The target was an RNA-binding S4 domain-containing protein from Thalassotalea, and the sequence used may be just one domain of it. The site combined a helical face, neighbouring strands and the loops beside them. The binder was a nanobody of 120 residues.

Target sequence: MTIEIEVSSQPIELYKLLKIANLVSGGGEAKIVITEGYVYLNGEPEFQKRKKIFHQDIVQFNGEEIQLICFQAPSSPQKKKKLIGEHSTSKPSNSMQIKGGRKKISL

Starting nanobody: DVQLVESGGGLVQAGGSLGLSCAASGTIASLNSMGWYRQAPGKQREMVATSFSPGITDYADSAKGRFTISRDNAKNTVYLQMNSLKPEDTAVYYCNYREFHPVRPGGDYWGQGTQVTVSS

Backbone model:
Amino acid sequence: MTIEIEVSSQPIELYKLLKIANLVSGGGEAKIVITEGYVYLNGEPEFQKRKKIFHQDIVQFNGEEIQLICFQAPSSPQKKKKLIGEHSTSKPSNSMQIKGGRKKISL
Amino acid sequence: DVQLVESGGGLVQAGGSLGLSCAASGTIASLNSMGWYRQAPGKQREMVATSFSPGITDYADSAKGRFTISRDNAKNTVYLQMNSLKPEDTAVYYCNYREFHPVRPGGDYWGQGTQVTVSS
């Protein structure tokens, strides 16, 4: 089940996304969980806390799956490859969807 | 399962100092965060300080320069040294333990709280 997080601009940095999603209590925790390999971006472990996250990127951490939703054009070029081209809808049809999937943030 | 035992609260005069400790026992995850939150009457619970590994700490703005968090990983014990206490620091202080796992949900555990009262 995927929790959608909508932001007003993209990209955002990975550690900020974890804070916005309330998956960590601060930047120090975010740095550690990322550098220890606990955070996955689009199915691969991501080790850079400042990794740029774009619309429809999927982040997995601590039993949660988060998809970034942003309907504004990126402020910087997107470099990542799409792993599974249509694995998530890339359409703006979710423009005002508050939540795509329900997910408990804590146990 | 994790249990938290807090100690060290009490009554102090403004300008004084107080130390809190919290020992975690049970099944301790290899990657975890321990810290202190507080809740004053009529206020929301707020973070005071957290420790996630040696050298990685976060402090609330209200605590910076006055409070110091430290951790003994061998004892799974976190300490909060509170100096230059103000009446505004009066609150129930809660120990928090959060554990992390790559795949399964991590746990979030709280102590029962210890009262800190700072008289003017």

Nothing was measured in a lab; every structure and every effect on binding was a computer prediction. Residues are numbered sequentially along each chain, without an antibody numbering scheme.

The target's helical face offered G28, E29, I32, V33 and E36, its strands offered Y38 and F61, and its loops included S25, N62 and G63. The nanobody's CDR1 and CDR2 loops lay mainly against the helical face, while CDR3 ran from target E29 across the aromatic residues to N62 and G63. Each variant was compared with the baseline, the best design so far, which began as the starting nanobody.

The first variant, G106Y, changed a CDR3 glycine whose backbone hydrogen-bonded to target N62. For binding to the target, the mutation was predicted to be harmful. No reliable pose emerged. Glycine fits tight spaces and adopts backbone angles that other residues resist, and tyrosine may have spoiled either advantage.

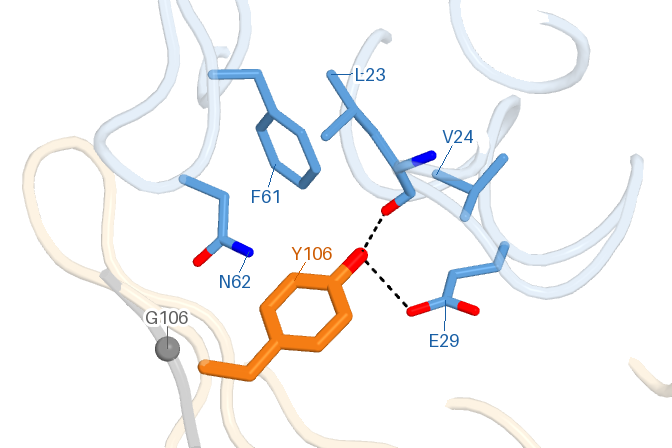
G106Y near target L23, F61 and N62, with the old side chain gray, the new one orange and target residues blue. Dashes in these pictures mark polar contacts in a single prediction; the text follows the consensus of the predictions, so the two can differ.

T50S and I56P came together in CDR2, where T50 had grazed target S25 and E29, and I56 had rested against target G28 and I32. This form was predicted to grip the target about as tightly as the baseline. S50 hydrogen-bonded to S25, while P56 kept only G28. A polar gain may have offset a packing loss, or neither mattered much.

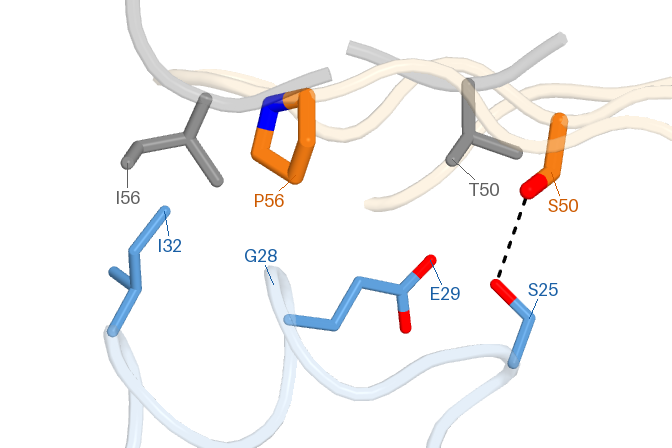
T50S and I56P with target S25, G28, E29 and I32.

The next variant paired I56R, again at the residue lying on target G28 and I32, with P102K, at a CDR3 proline stacked against target Y38. The computed result was steady binding. R56 only brushed I32, while K102 kept Y38 and hydrogen-bonded to the backbone of target E36. Binder G106 gained a backbone-to-backbone bond with target N62, but binder L31 lost target V33, and binder V103 lost its backbone bond to target G63. The gains and losses apparently balanced.

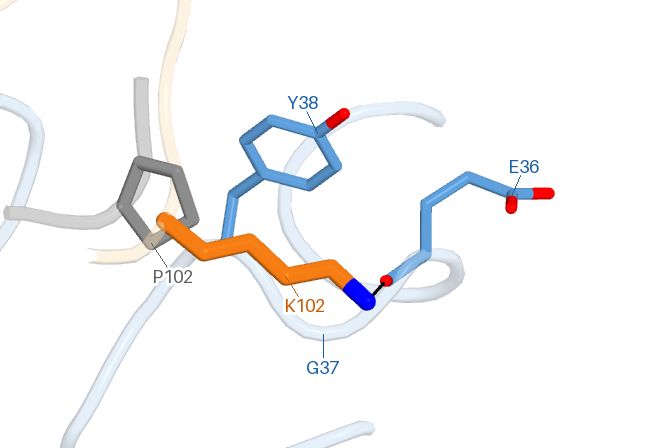
P102K beside target E36, G37 and Y38.

R98M and P105I, both in CDR3, replaced an arginine salt-bridged to target E29 and a proline resting on target G63. The pair was predicted to be detrimental to binding. The complex could not be modelled with confidence, and the effect could not be assigned to either mutation alone.

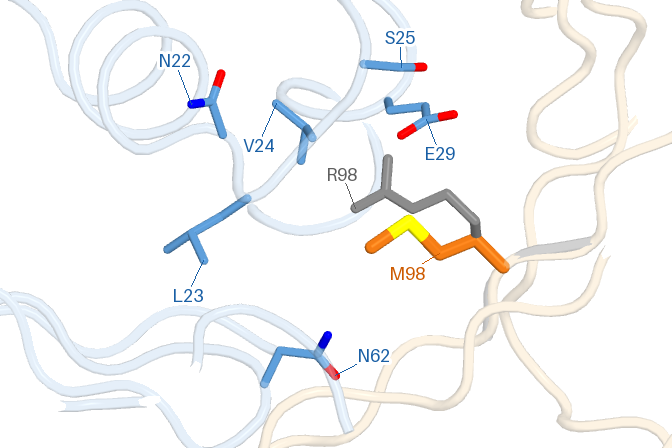
R98M, laid onto the earlier design's pose, near target L23, S25, E29 and N62.

R98I also replaced the arginine paired with target E29, this time alongside R104Y, at a CDR3 residue that skimmed target N62 and G63. The modelled grip was about the same as the baseline's. I98 made no lasting contact, Y104 stayed peripheral, and binder S33 lost its hydrogen bond to E29. The salt bridge therefore seemed dispensable, perhaps because a partly exposed ion pair gains little over contact with water.

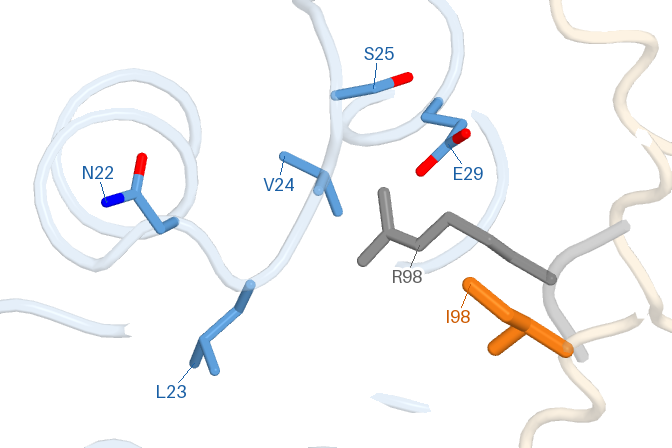
R98I near target L23, V24, S25 and E29.

F52L exchanged a CDR2 phenylalanine that lay against target E29 and I32. Predicted binding held steady. Leucine covered the same residues, and binder D58 came to rest on target G26. A smaller hydrophobic side chain could apparently do the same packing job as the plain ring.

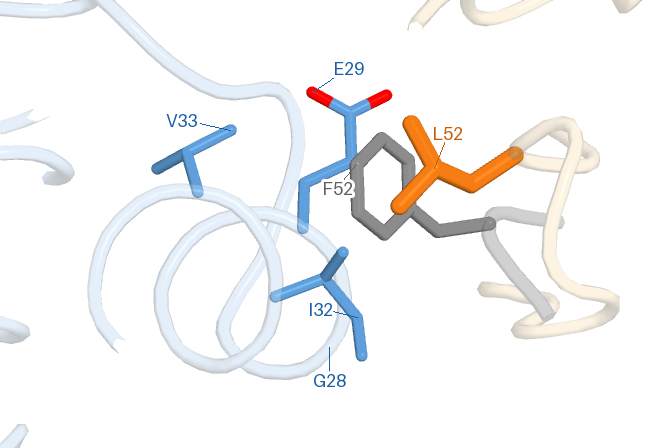
F52L with target G28, E29, I32 and V33.

In CDR1, L31I and S33H altered a leucine nestled against target V33 and Y38 and a serine hydrogen-bonded to target E29. Together they were inconsequential for predicted binding. I31 touched E36 and Y38, and H33 preserved the bond to E29. Binder P54 picked up target I32, while binder R98 lost its salt bridge. Each replacement retained much of the old chemistry, which probably explains the tolerance.

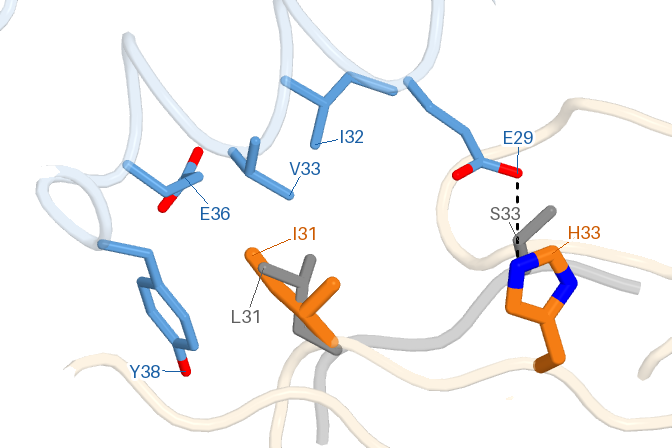
L31I and S33H with target E29, V33, E36 and Y38.

R98V, on its own, removed the arginine that formed the salt bridge to target E29. This form was expected to hold the target just as tightly. V98 found no stable partner, again suggesting that the charge was optional, although the pose shifted and the unchanged outcome may have reflected a different fit.

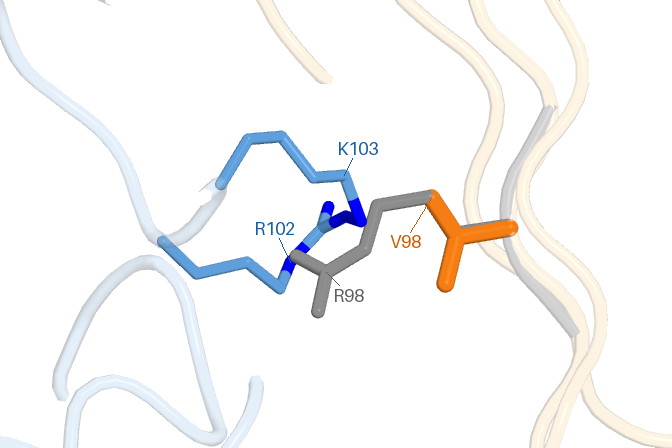
R98V, with the old binder laid onto the new pose, near target R102 and K103.

G106K put lysine in place of the glycine whose backbone bonded to target N62. The prediction was looser binding, with no dependable pose. Lysine is slimmer and more flexible than tyrosine, so the difficulty seemed to go beyond fitting an aromatic ring.

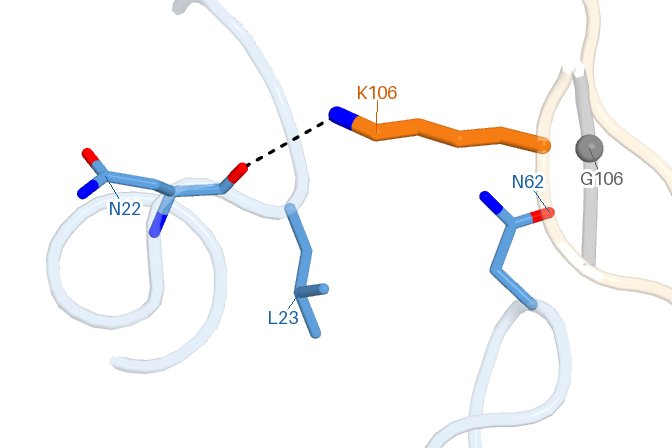
G106K near target N22, L23 and N62.

P105S changed the CDR3 proline that sat on target G63. The mutation was computed to be neutral for binding. Serine made only glancing contact with target N62 and G63, so neither proline's packing nor its rigidity appeared essential. With R98 also proving replaceable, the earlier R98M and P105I result may have come from those particular side chains or their combination.

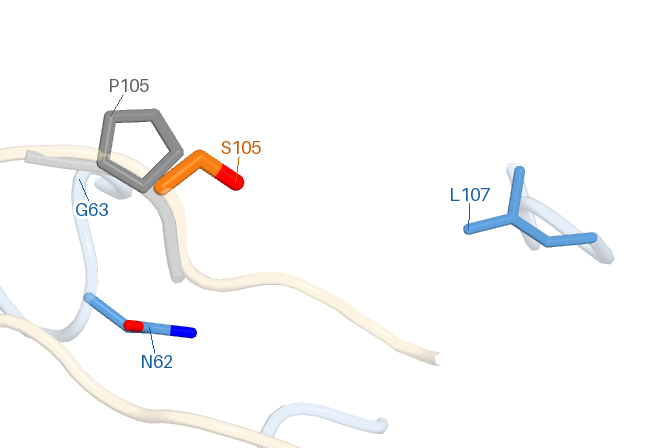
P105S with target N62, G63 and L107.

G106R placed arginine at the glycine bonded through its backbone to target N62. This form was predicted to grip less tightly, and its placement on the target was uncertain. Arginine's capacity for hydrogen bonding apparently could not make up for the space or backbone freedom lost.

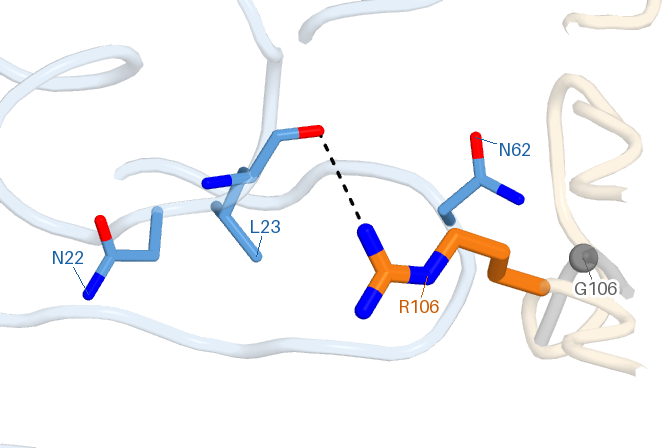
G106R near target N22, L23 and N62.

G106E tried a negative charge at the same glycine, next to target N62. Modelled binding loosened, and no convincing pose was found. Aromatic, positive and negative replacements had now fared alike, pointing to size or backbone geometry rather than charge.

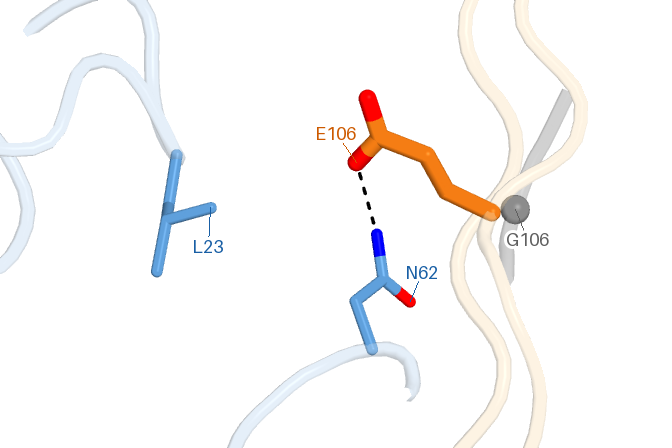
G106E near target L23 and N62.

F100N replaced a CDR3 phenylalanine that pressed against target Y38 and F61. For binding, this was predicted to be harmful, and the complex no longer settled into a trustworthy arrangement. A small, polar asparagine probably could not cover that aromatic patch as a broad hydrophobic ring did.

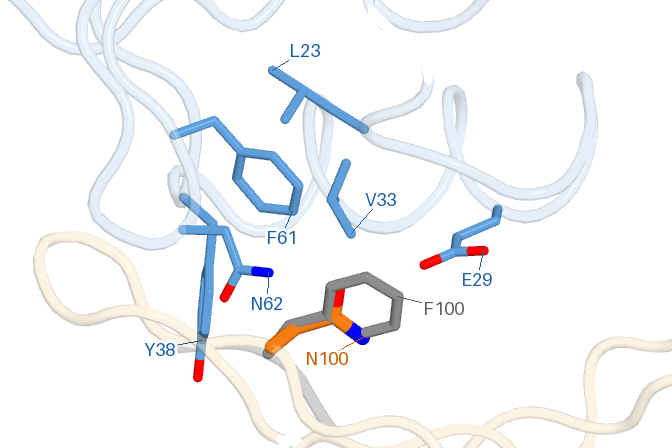
F100N with target V33, Y38, F61 and N62.

F52Y added a hydroxyl to the CDR2 ring lying on target E29 and I32. The F52Y form was predicted to grip far more tightly, and it became the baseline. Tyrosine kept the packing and hydrogen-bonded to E29. Binder P54 now met target E36, and binder F100 reached E29. Meanwhile, binder S33 lost its bond to E29, and binder I56 and P105 left target G28 and G63, respectively. Since leucine had merely matched phenylalanine, the hydroxyl was the likely advantage, either through its bond to the carboxylate or by reseating the loops.

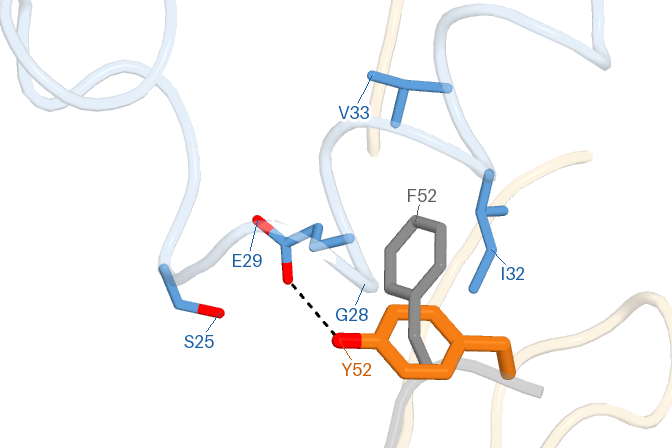
F52Y with target G28, E29, I32 and V33.

On this baseline, L31Y enlarged the CDR1 leucine that now contacted target V33, E36 and Y38. The computed binding was much looser. Tyrosine retained E36 and Y38 but lost V33. Binder P54 lost E36, although the backbone of binder E99 gained a bond to target N62. The isoleucine variant had also given up V33 without penalty, so the likelier problem was a bulky ring disturbing the surrounding fit.

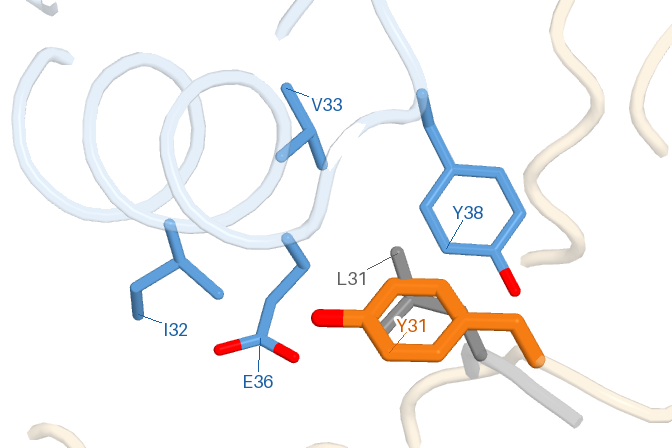
L31Y with target I32, V33, E36 and Y38.

F100I and R104K came together in CDR3. F100 had been wedged among target E29, V33, Y38 and F61, and R104 now shared a backbone hydrogen bond with target G63. The pair was predicted to be very harmful to binding and yielded no credible pose. Neither mutation was isolated, but the earlier F100N result made loss of the ring the stronger suspect.

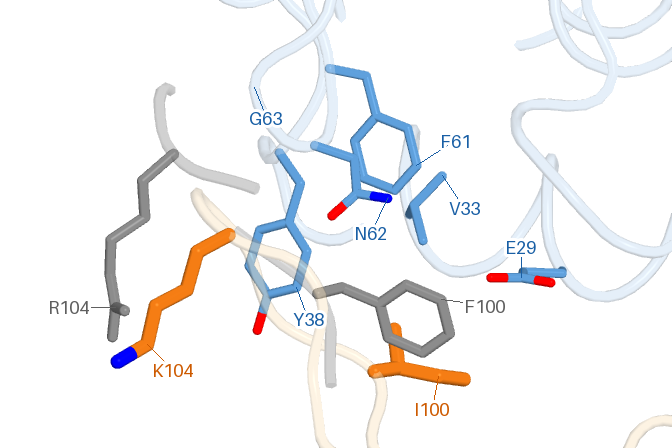
F100I and R104K with target V33, Y38, F61 and G63.

R104A trimmed the arginine whose backbone bonded to target G63. This form was expected to grip more tightly, and it became the baseline, carrying F52Y with it. Alanine kept the same bond, which needs no particular side chain. The contacts did not explain the gain, though shedding a long, mobile side chain may have helped the loop settle.

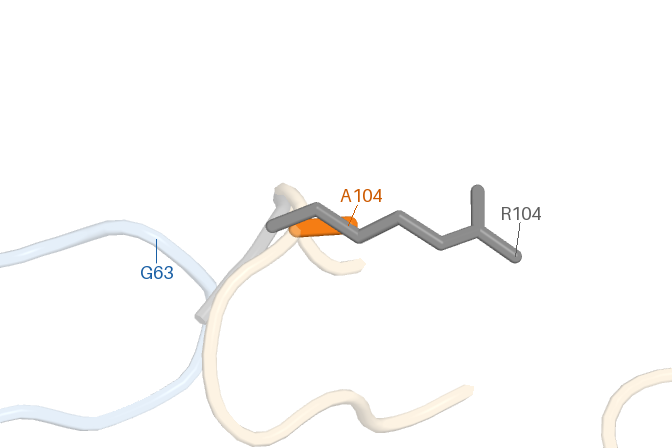
R104A beside target G63.

P54T and V103T changed a CDR2 proline resting on target E36 and a CDR3 valine whose backbone bonded to target G63. The prediction was tighter binding, and both mutations were kept. T54 still lay against E36, while T103 lost the bond and only grazed G63. Threonine may suit these polar surroundings, but no new contact accounted for the improvement, and neither mutation could take the credit alone.

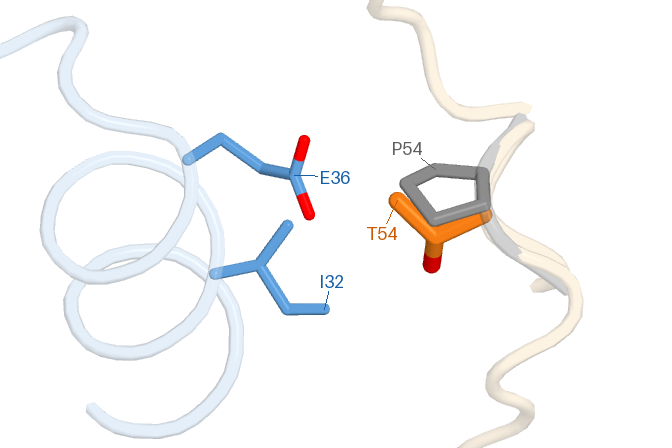
P54T with target I32 and E36.

The best design overall carried F52Y, P54T, V103T and R104A. Its interface was modelled with confidence, and its predicted binding was far better than the starting nanobody's.

Final nanobody: DVQLVESGGGLVQAGGSLGLSCAASGTIASLNSMGWYRQAPGKQREMVATSYSTGITDYADSAKGRFTISRDNAKNTVYLQMNSLKPEDTAVYYCNYREFHPTAPGGDYWGQGTQVTVSS

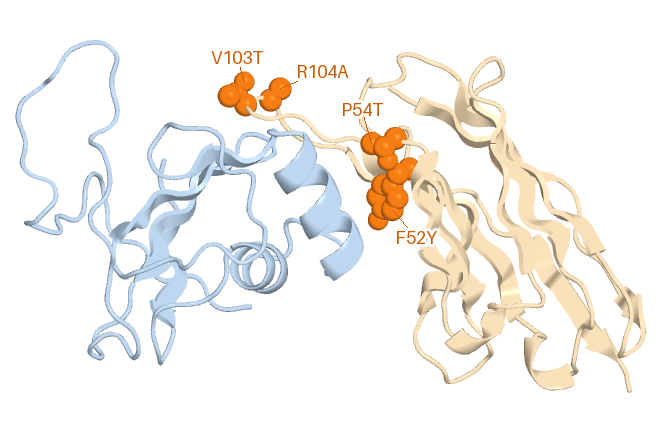
The whole final complex, with the target pale blue, the binder pale orange and side chains that differ from the start as orange spheres.

Taken together, the predictions favored phenylalanine at binder position 100, covering target V33, Y38 and F61, and tyrosine at 52, lying over target E29 and I32. The Y52 hydrogen bond was no longer evident in the final model, so its direct contribution remained uncertain. Position 31 suited a medium aliphatic side chain against target E36 and Y38. Target N62 and G63 were held through the backbone of binder H101, P102 and A104, with alanine preferred to arginine at 104, and the threonines at 54 and 103 were favored as a pair.

Binder positions 50, 56, 98 and 105 accepted some substitutions in the starting design, although R98 and its salt bridge to target E29 remained in the final one. The predictions argued against a bulky ring at 31, against giving up the ring at 100, and against replacing glycine 106 with a larger residue, whatever its charge.